# Antibody variants against a tetratricopeptide repeat protein

The binder covered a mostly helical surface on a tetratricopeptide repeat protein from Lysinibacillus. Aromatic side chains lay among acidic and polar ones there, with short loops adjoining the helices. The binder was an antibody Fv, and each candidate was compared with the baseline, the best design up to that point. All structures and outcomes were computed from models of the interface, and none was measured.

Target sequence: MLKNLEQLILSGNFKDAEALYHKIDFQQFHDQLISIAYDNSNILYYTFLHYLLIKEESVELHNLAFSLFVNALTPIEGAYHCALFHAERLVALTNEQDPETLEHLLFLSEVPDKLVSNEKALETCHKILALDPGNKYAKETFKKLAKKK

Starting antibody: VH: EVQLLESGGGLVQPGGSLRLSCAASGFDFIGIFMSWVRQAPGKGLEWVSSILDFEGYTYYADSVKGRFTISRDNSKNTLYLQMNSLRAEDTAVYYCARPDDSSSGGGRFNLVWGQGTTVTVSS VL: QAVLTQPASLSASPGASASLTCTLRSGINVGDYGIYWYQQKPGSPPQYLLRYQSDSNKQQGSGVPSRFSGSKDASANAGILLISGLQSEDEADYYCMINDNMQLVFGGGTKLTVL

The prefixes H: and L: mark the antibody's heavy and light chains, and unprefixed residues belong to the target. Numbering is sequential along each chain, without an antibody numbering scheme.

## 1. H:R108K

In CDR-H3, H:Arg108 lay against Tyr38 and Pro75, hydrogen-bonded to Thr74, and paired its backbone with that of Tyr38. With lysine there, the candidate was predicted to bind far worse, and it could not be placed reliably on the target. Positive charge alone was apparently insufficient, perhaps because lysine lacks arginine's flat, hydrogen-bonding guanidinium group.

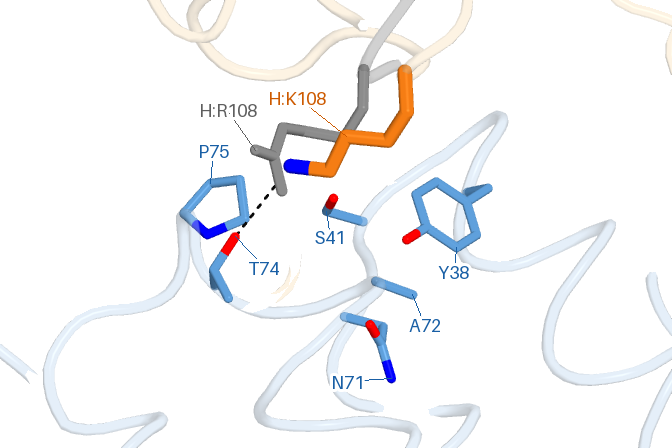
H:R108K, with the old side chain in gray, the new in orange, and target residues including Tyr38, Thr74 and Pro75 in blue. Dashes in these pictures mark polar contacts in a single prediction; the text follows the consensus of the predictions, so the two can differ.

## 2. L:R51K

The framework residue L:Arg51 formed a salt bridge with Asp39 and a hydrogen bond to its backbone. Lysine left predicted binding about the same, and the baseline stood. The backbone bond survived, the salt bridge disappeared, and H:Arg108 gained a hydrogen bond to the Ala72 backbone. The bridge therefore seemed dispensable, or its loss was offset.

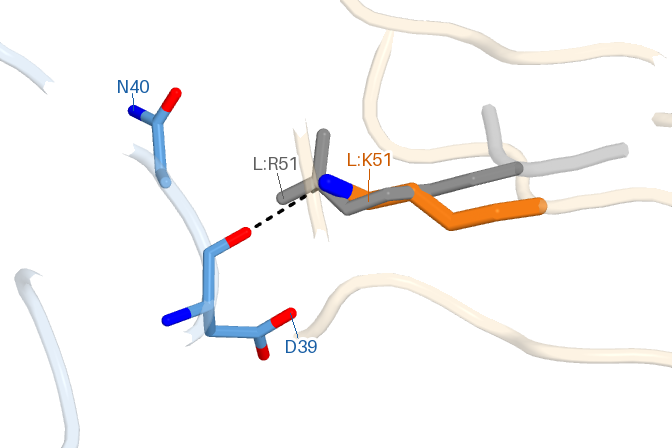
L:R51K beside Asp39 and Asn40.

## 3. H:G107Q

Glutamine replaced H:Gly107 in CDR-H3, whose main chain was hydrogen-bonded to that of Asp39. This edit was expected to hurt. Glutamine bonded to Asn40, but both this position and L:Arg51 lost their hold on the Asp39 backbone. A side chain probably hindered the close approach that glycine allowed.

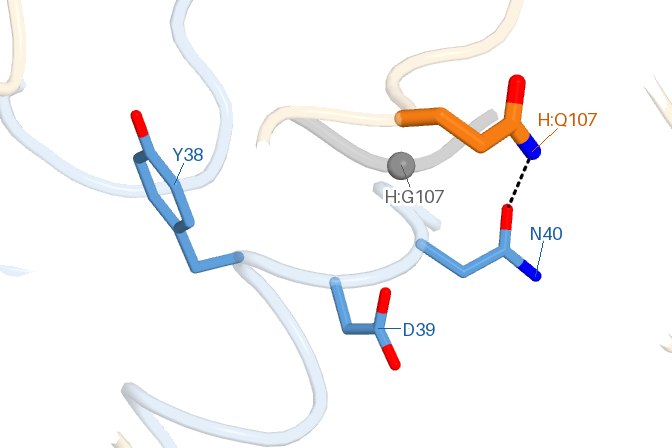
H:G107Q with Tyr38, Asp39 and Asn40.

## 4. H:F109Y

H:Phe109, also in CDR-H3, rested against Tyr38. Adding a hydroxyl made little difference to predicted binding, so the edit was not kept. Tyrosine still met Tyr38, suggesting that the hydroxyl was simply tolerated. Elsewhere, H:Leu52 reached Ile34, H:Tyr59 bonded to Asp31, and H:Phe54 exchanged Val70 for Glu103, without net benefit.

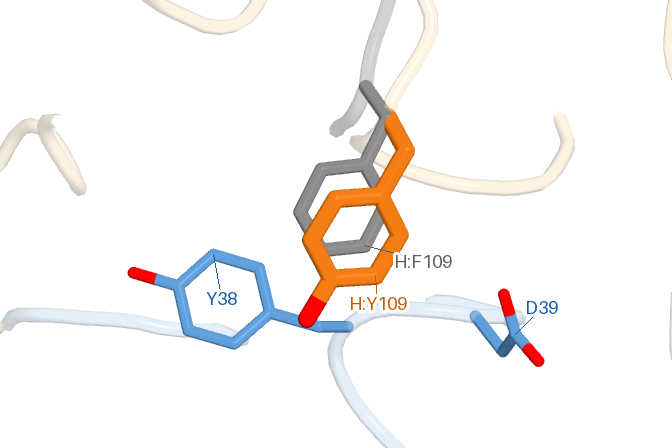
H:F109Y next to Tyr38 and Asp39.

## 5. H:F54H

The ring of H:Phe54 in CDR-H2 sat among Phe66, Val70, His104 and Phe107. The histidine candidate was predicted to bind about as well, and phenylalanine stayed. Histidine kept Phe66 and Phe107, lost Val70 and hydrogen-bonded to His104, while H:Arg108 bonded to the Ala72 backbone. Polar contacts may have compensated for reduced hydrophobic packing.

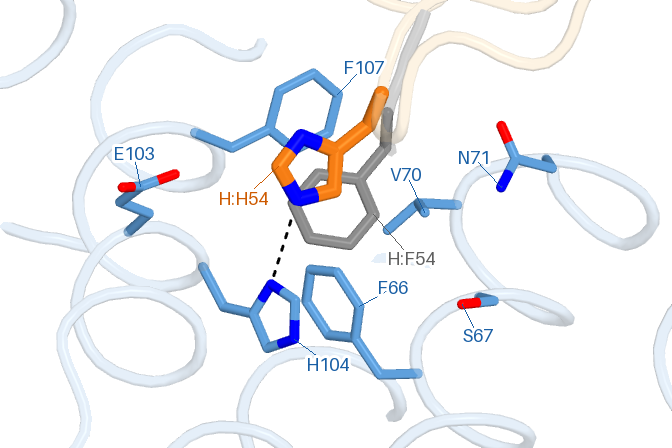
H:F54H among target residues including Phe66, Val70, His104 and Phe107.

## 6. H:R108I

Isoleucine took the place of H:Arg108, the CDR-H3 partner of Tyr38, Thr74 and Pro75. The edit was expected to hurt greatly, and no dependable bound arrangement emerged. Short, branched and nonpolar, isoleucine offers none of arginine's side-chain hydrogen bonds. Together with the lysine result, this suggested a need for arginine's particular reach and bonding geometry.

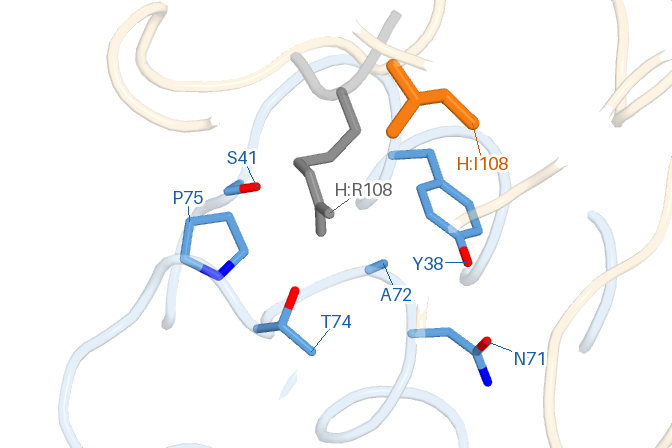
H:R108I near Tyr38, Ser41, Thr74 and Pro75.

## 7. H:G107I

This candidate put isoleucine at H:Gly107, where the loop met the Asp39 backbone. It was predicted to bind far worse, with a placement too uncertain for contacts to be read. Like glutamine, isoleucine probably crowded the loop, and its branching next to the main chain may explain the larger penalty.

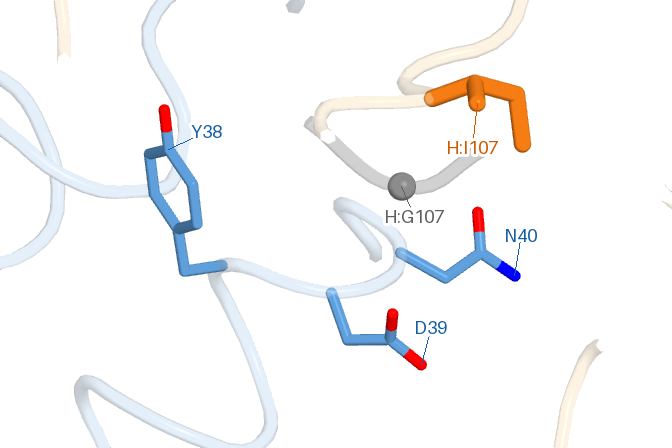
H:G107I alongside Tyr38, Asp39 and Asn40.

## 8. H:I30V

In CDR-H1, H:Ile30 touched Phe107, Glu110 and Val111. Shortening it to valine was expected to be neutral, and the baseline was retained. Valine reached the same residues, so isoleucine's extra carbon apparently contributed little.

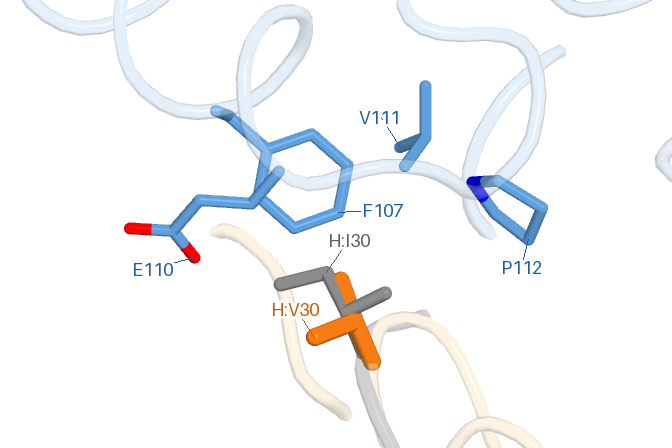
H:I30V with Phe107, Glu110, Val111 and Pro112.

## 9. H:F109L

Leucine replaced the H:Phe109 ring that lay against Tyr38. The candidate was predicted to bind better and became the baseline. Leucine kept the Tyr38 contact. As with tyrosine, H:Leu52 gained Ile34, H:Tyr59 bonded to Asp31, and H:Phe54 traded Val70 for Glu103. Hydrogen bonds from H:Tyr57 to His30 and from the L:Asp32 backbone to Lys3 were lost.

Because the same gains accompanied the neutral tyrosine edit, they did not explain the improvement. A smaller aliphatic side chain may simply have fitted Tyr38 more comfortably than either ring.

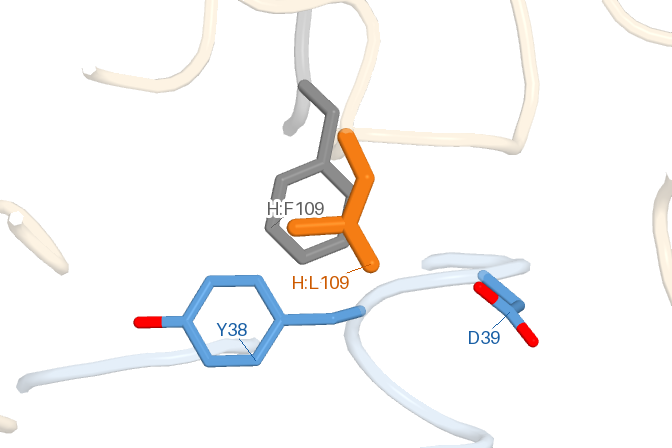
H:F109L beside Tyr38 and Asp39.

## 10. L:N101R

L:Asn101 in CDR-L3 leaned on Gln32. Predicted binding hardly moved with arginine, which was not carried forward. The longer side chain only grazed Asp31, Gln32 and Ser35, and its charge probably remained largely in solvent.

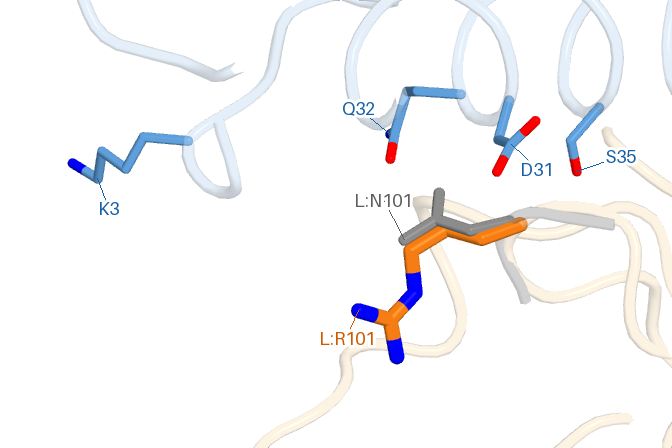
L:N101R near Lys3, Asp31, Gln32 and Ser35.

## 11. H:I30R

A long, positive arginine replaced H:Ile30, the CDR-H1 neighbour of Phe107, Glu110 and Val111. This edit was expected to help greatly, and it joined H:F109L in the baseline. Arginine lay against Tyr137 and formed a salt bridge with Glu140, although it also approached the positive Lys144.

Contacts shifted elsewhere too. H:Phe54 regained Val70, H:Glu55 settled against His30, and H:Asp28 came near the similarly charged Glu110. H:Phe33 and H:Leu52 left Tyr38, and H:Leu52 also left Ile34. The likely advantage was access to an aromatic and acidic patch beyond the reach of isoleucine or valine, though the wider shift may have contributed.

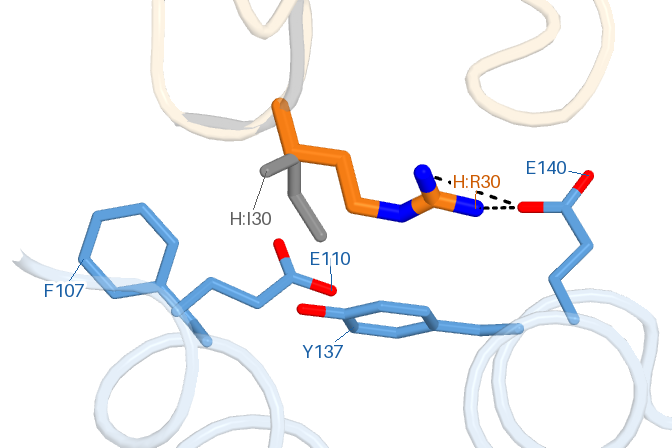
H:I30R with Phe107, Glu110, Tyr137 and Glu140, the old binder superimposed on the new pose.

## 12. L:N57T

In CDR-L2, L:Asn57 hydrogen-bonded to the Asp39 backbone. The threonine candidate was predicted to bind worse and was set aside. Threonine touched Asn40 instead, and the bridge from H:Arg30 to Glu140 disappeared. New contacts from H:Leu52 to Asn71, H:Arg108 to the Tyr38 backbone and L:Tyr36 to Asp39 did not compensate. Threonine was probably too short to reproduce the amide's bond.

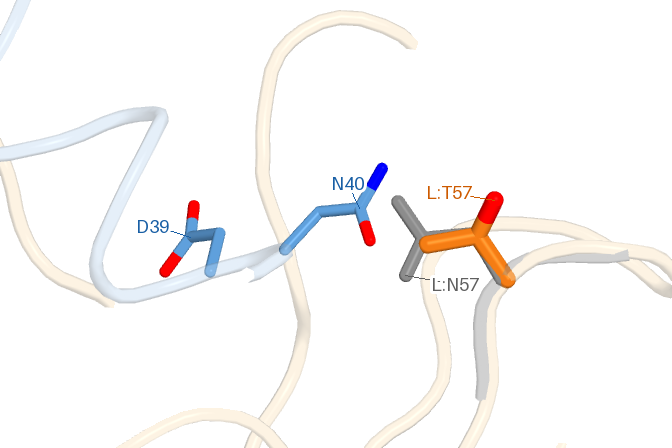
L:N57T beside Asp39 and Asn40, the old binder superimposed on the new pose.

## 13. H:E55G

H:Glu55 in CDR-H2 rested on His30 and hydrogen-bonded to it and to Ser67. Removing the side chain was expected to hurt, so glutamate remained. Glycine made no persistent contact, and the L:Gly34 backbone lost its bond to Asp39. Although H:Arg30 gained a salt bridge with Glu110 and H:Leu52 reached Asn71, losing glutamate's polar anchor seemed to matter more.

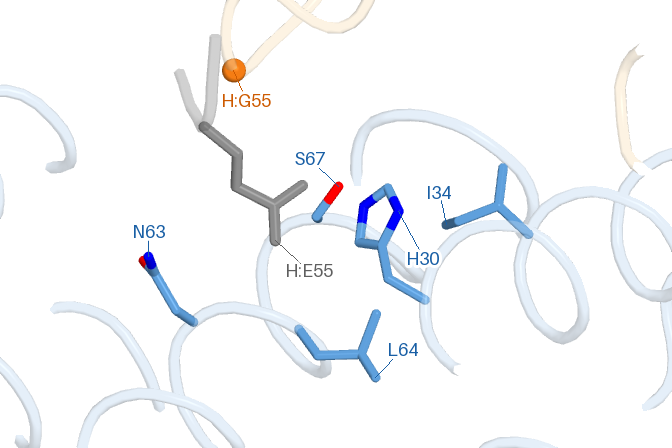
H:E55G near His30, Ile34 and Ser67.

## 14. H:D28P

Proline replaced H:Asp28 in CDR-H1, whose negative charge lay near that of Glu110. The candidate was predicted to bind better, and the edit was carried forward. Proline only brushed Glu110. The H:Gly107 backbone bonded to Thr74, and H:Arg108 bonded to Ser41 while ceasing to lie against Tyr38. H:Arg30 lost its bridge to Glu140.

Relief of charge repulsion was a plausible reason, perhaps aided by proline stiffening the loop.

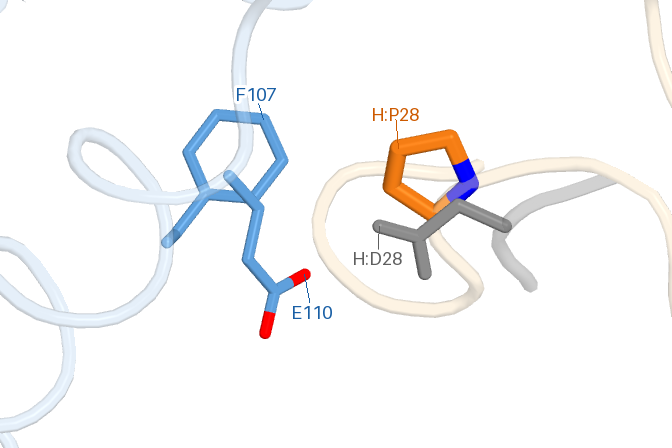
H:D28P next to Phe107 and Glu110.

## 15. L:Q53R

L:Gln53 in CDR-L2 made only glancing contact with Asp39. Arginine there was expected to hurt, and the baseline held. It formed salt bridges with Glu6 and Asp39 and pressed against Asp39 and Asn40, while the L:Met102 backbone lost its hydrogen bond to Ser35. These contacts did not readily explain the result, although the lost bond and the cost of stripping water from charged groups may have outweighed the gains.

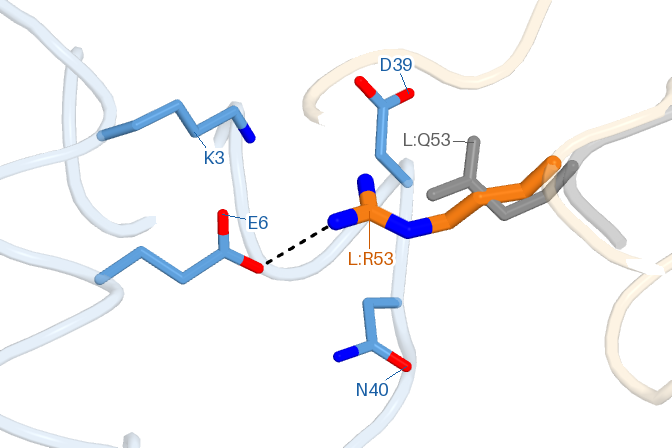
L:Q53R with Lys3, Glu6, Asp39 and Asn40.

## The resulting design and the target's preferences

The highest-ranked design carried H:D28P/H:I30R/H:F109L and was predicted to bind far better than the starting antibody, with a confidently modelled interface.

Final antibody: VH: EVQLLESGGGLVQPGGSLRLSCAASGFPFRGIFMSWVRQAPGKGLEWVSSILDFEGYTYYADSVKGRFTISRDNSKNTLYLQMNSLRAEDTAVYYCARPDDSSSGGGRLNLVWGQGTTVTVSS VL: QAVLTQPASLSASPGASASLTCTLRSGINVGDYGIYWYQQKPGSPPQYLLRYQSDSNKQQGSGVPSRFSGSKDASANAGILLISGLQSEDEADYYCMINDNMQLVFGGGTKLTVL

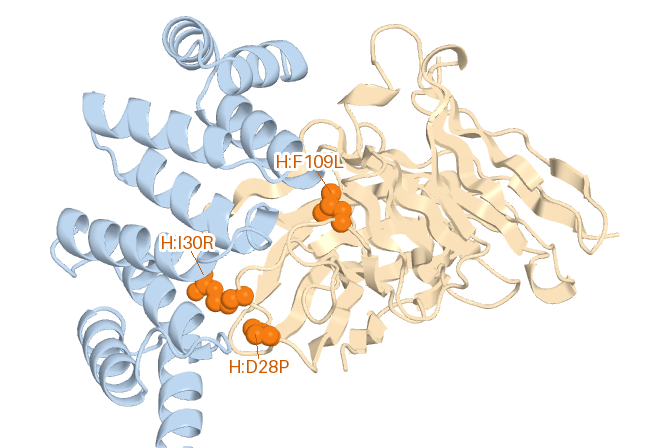
The whole final complex, with the target in pale blue, the binder in pale orange, and side chains that differ from the start as orange spheres.

Around Tyr38 and the neighbouring loops, the predictions favored a CDR-H3 with glycine at H:107, arginine at H:108 and leucine rather than an aromatic ring at H:109. In CDR-H1 they favored a long arginine at H:30, which finally lay against Phe107 and Tyr137, and an uncharged proline at H:28 near Glu110.

In CDR-H2, either phenylalanine or histidine at H:54 suited the patch around Phe66 and Phe107, while glutamate at H:55 held His30 and Ser67. On the light chain, asparagine at L:57 was preferred for its bond to the Asp39 backbone. H:Tyr57, H:Tyr59 and L:Met102 also lined the modelled interface, but were never varied.

The predictions disfavored adding bulk at H:107, replacing H:Arg108 even with lysine, trimming the hydrogen-bonding side chains at H:55 and L:57, and leaving an acid beside Glu110. They also argued against arginine at L:53, where extra salt bridges came with weaker predicted binding.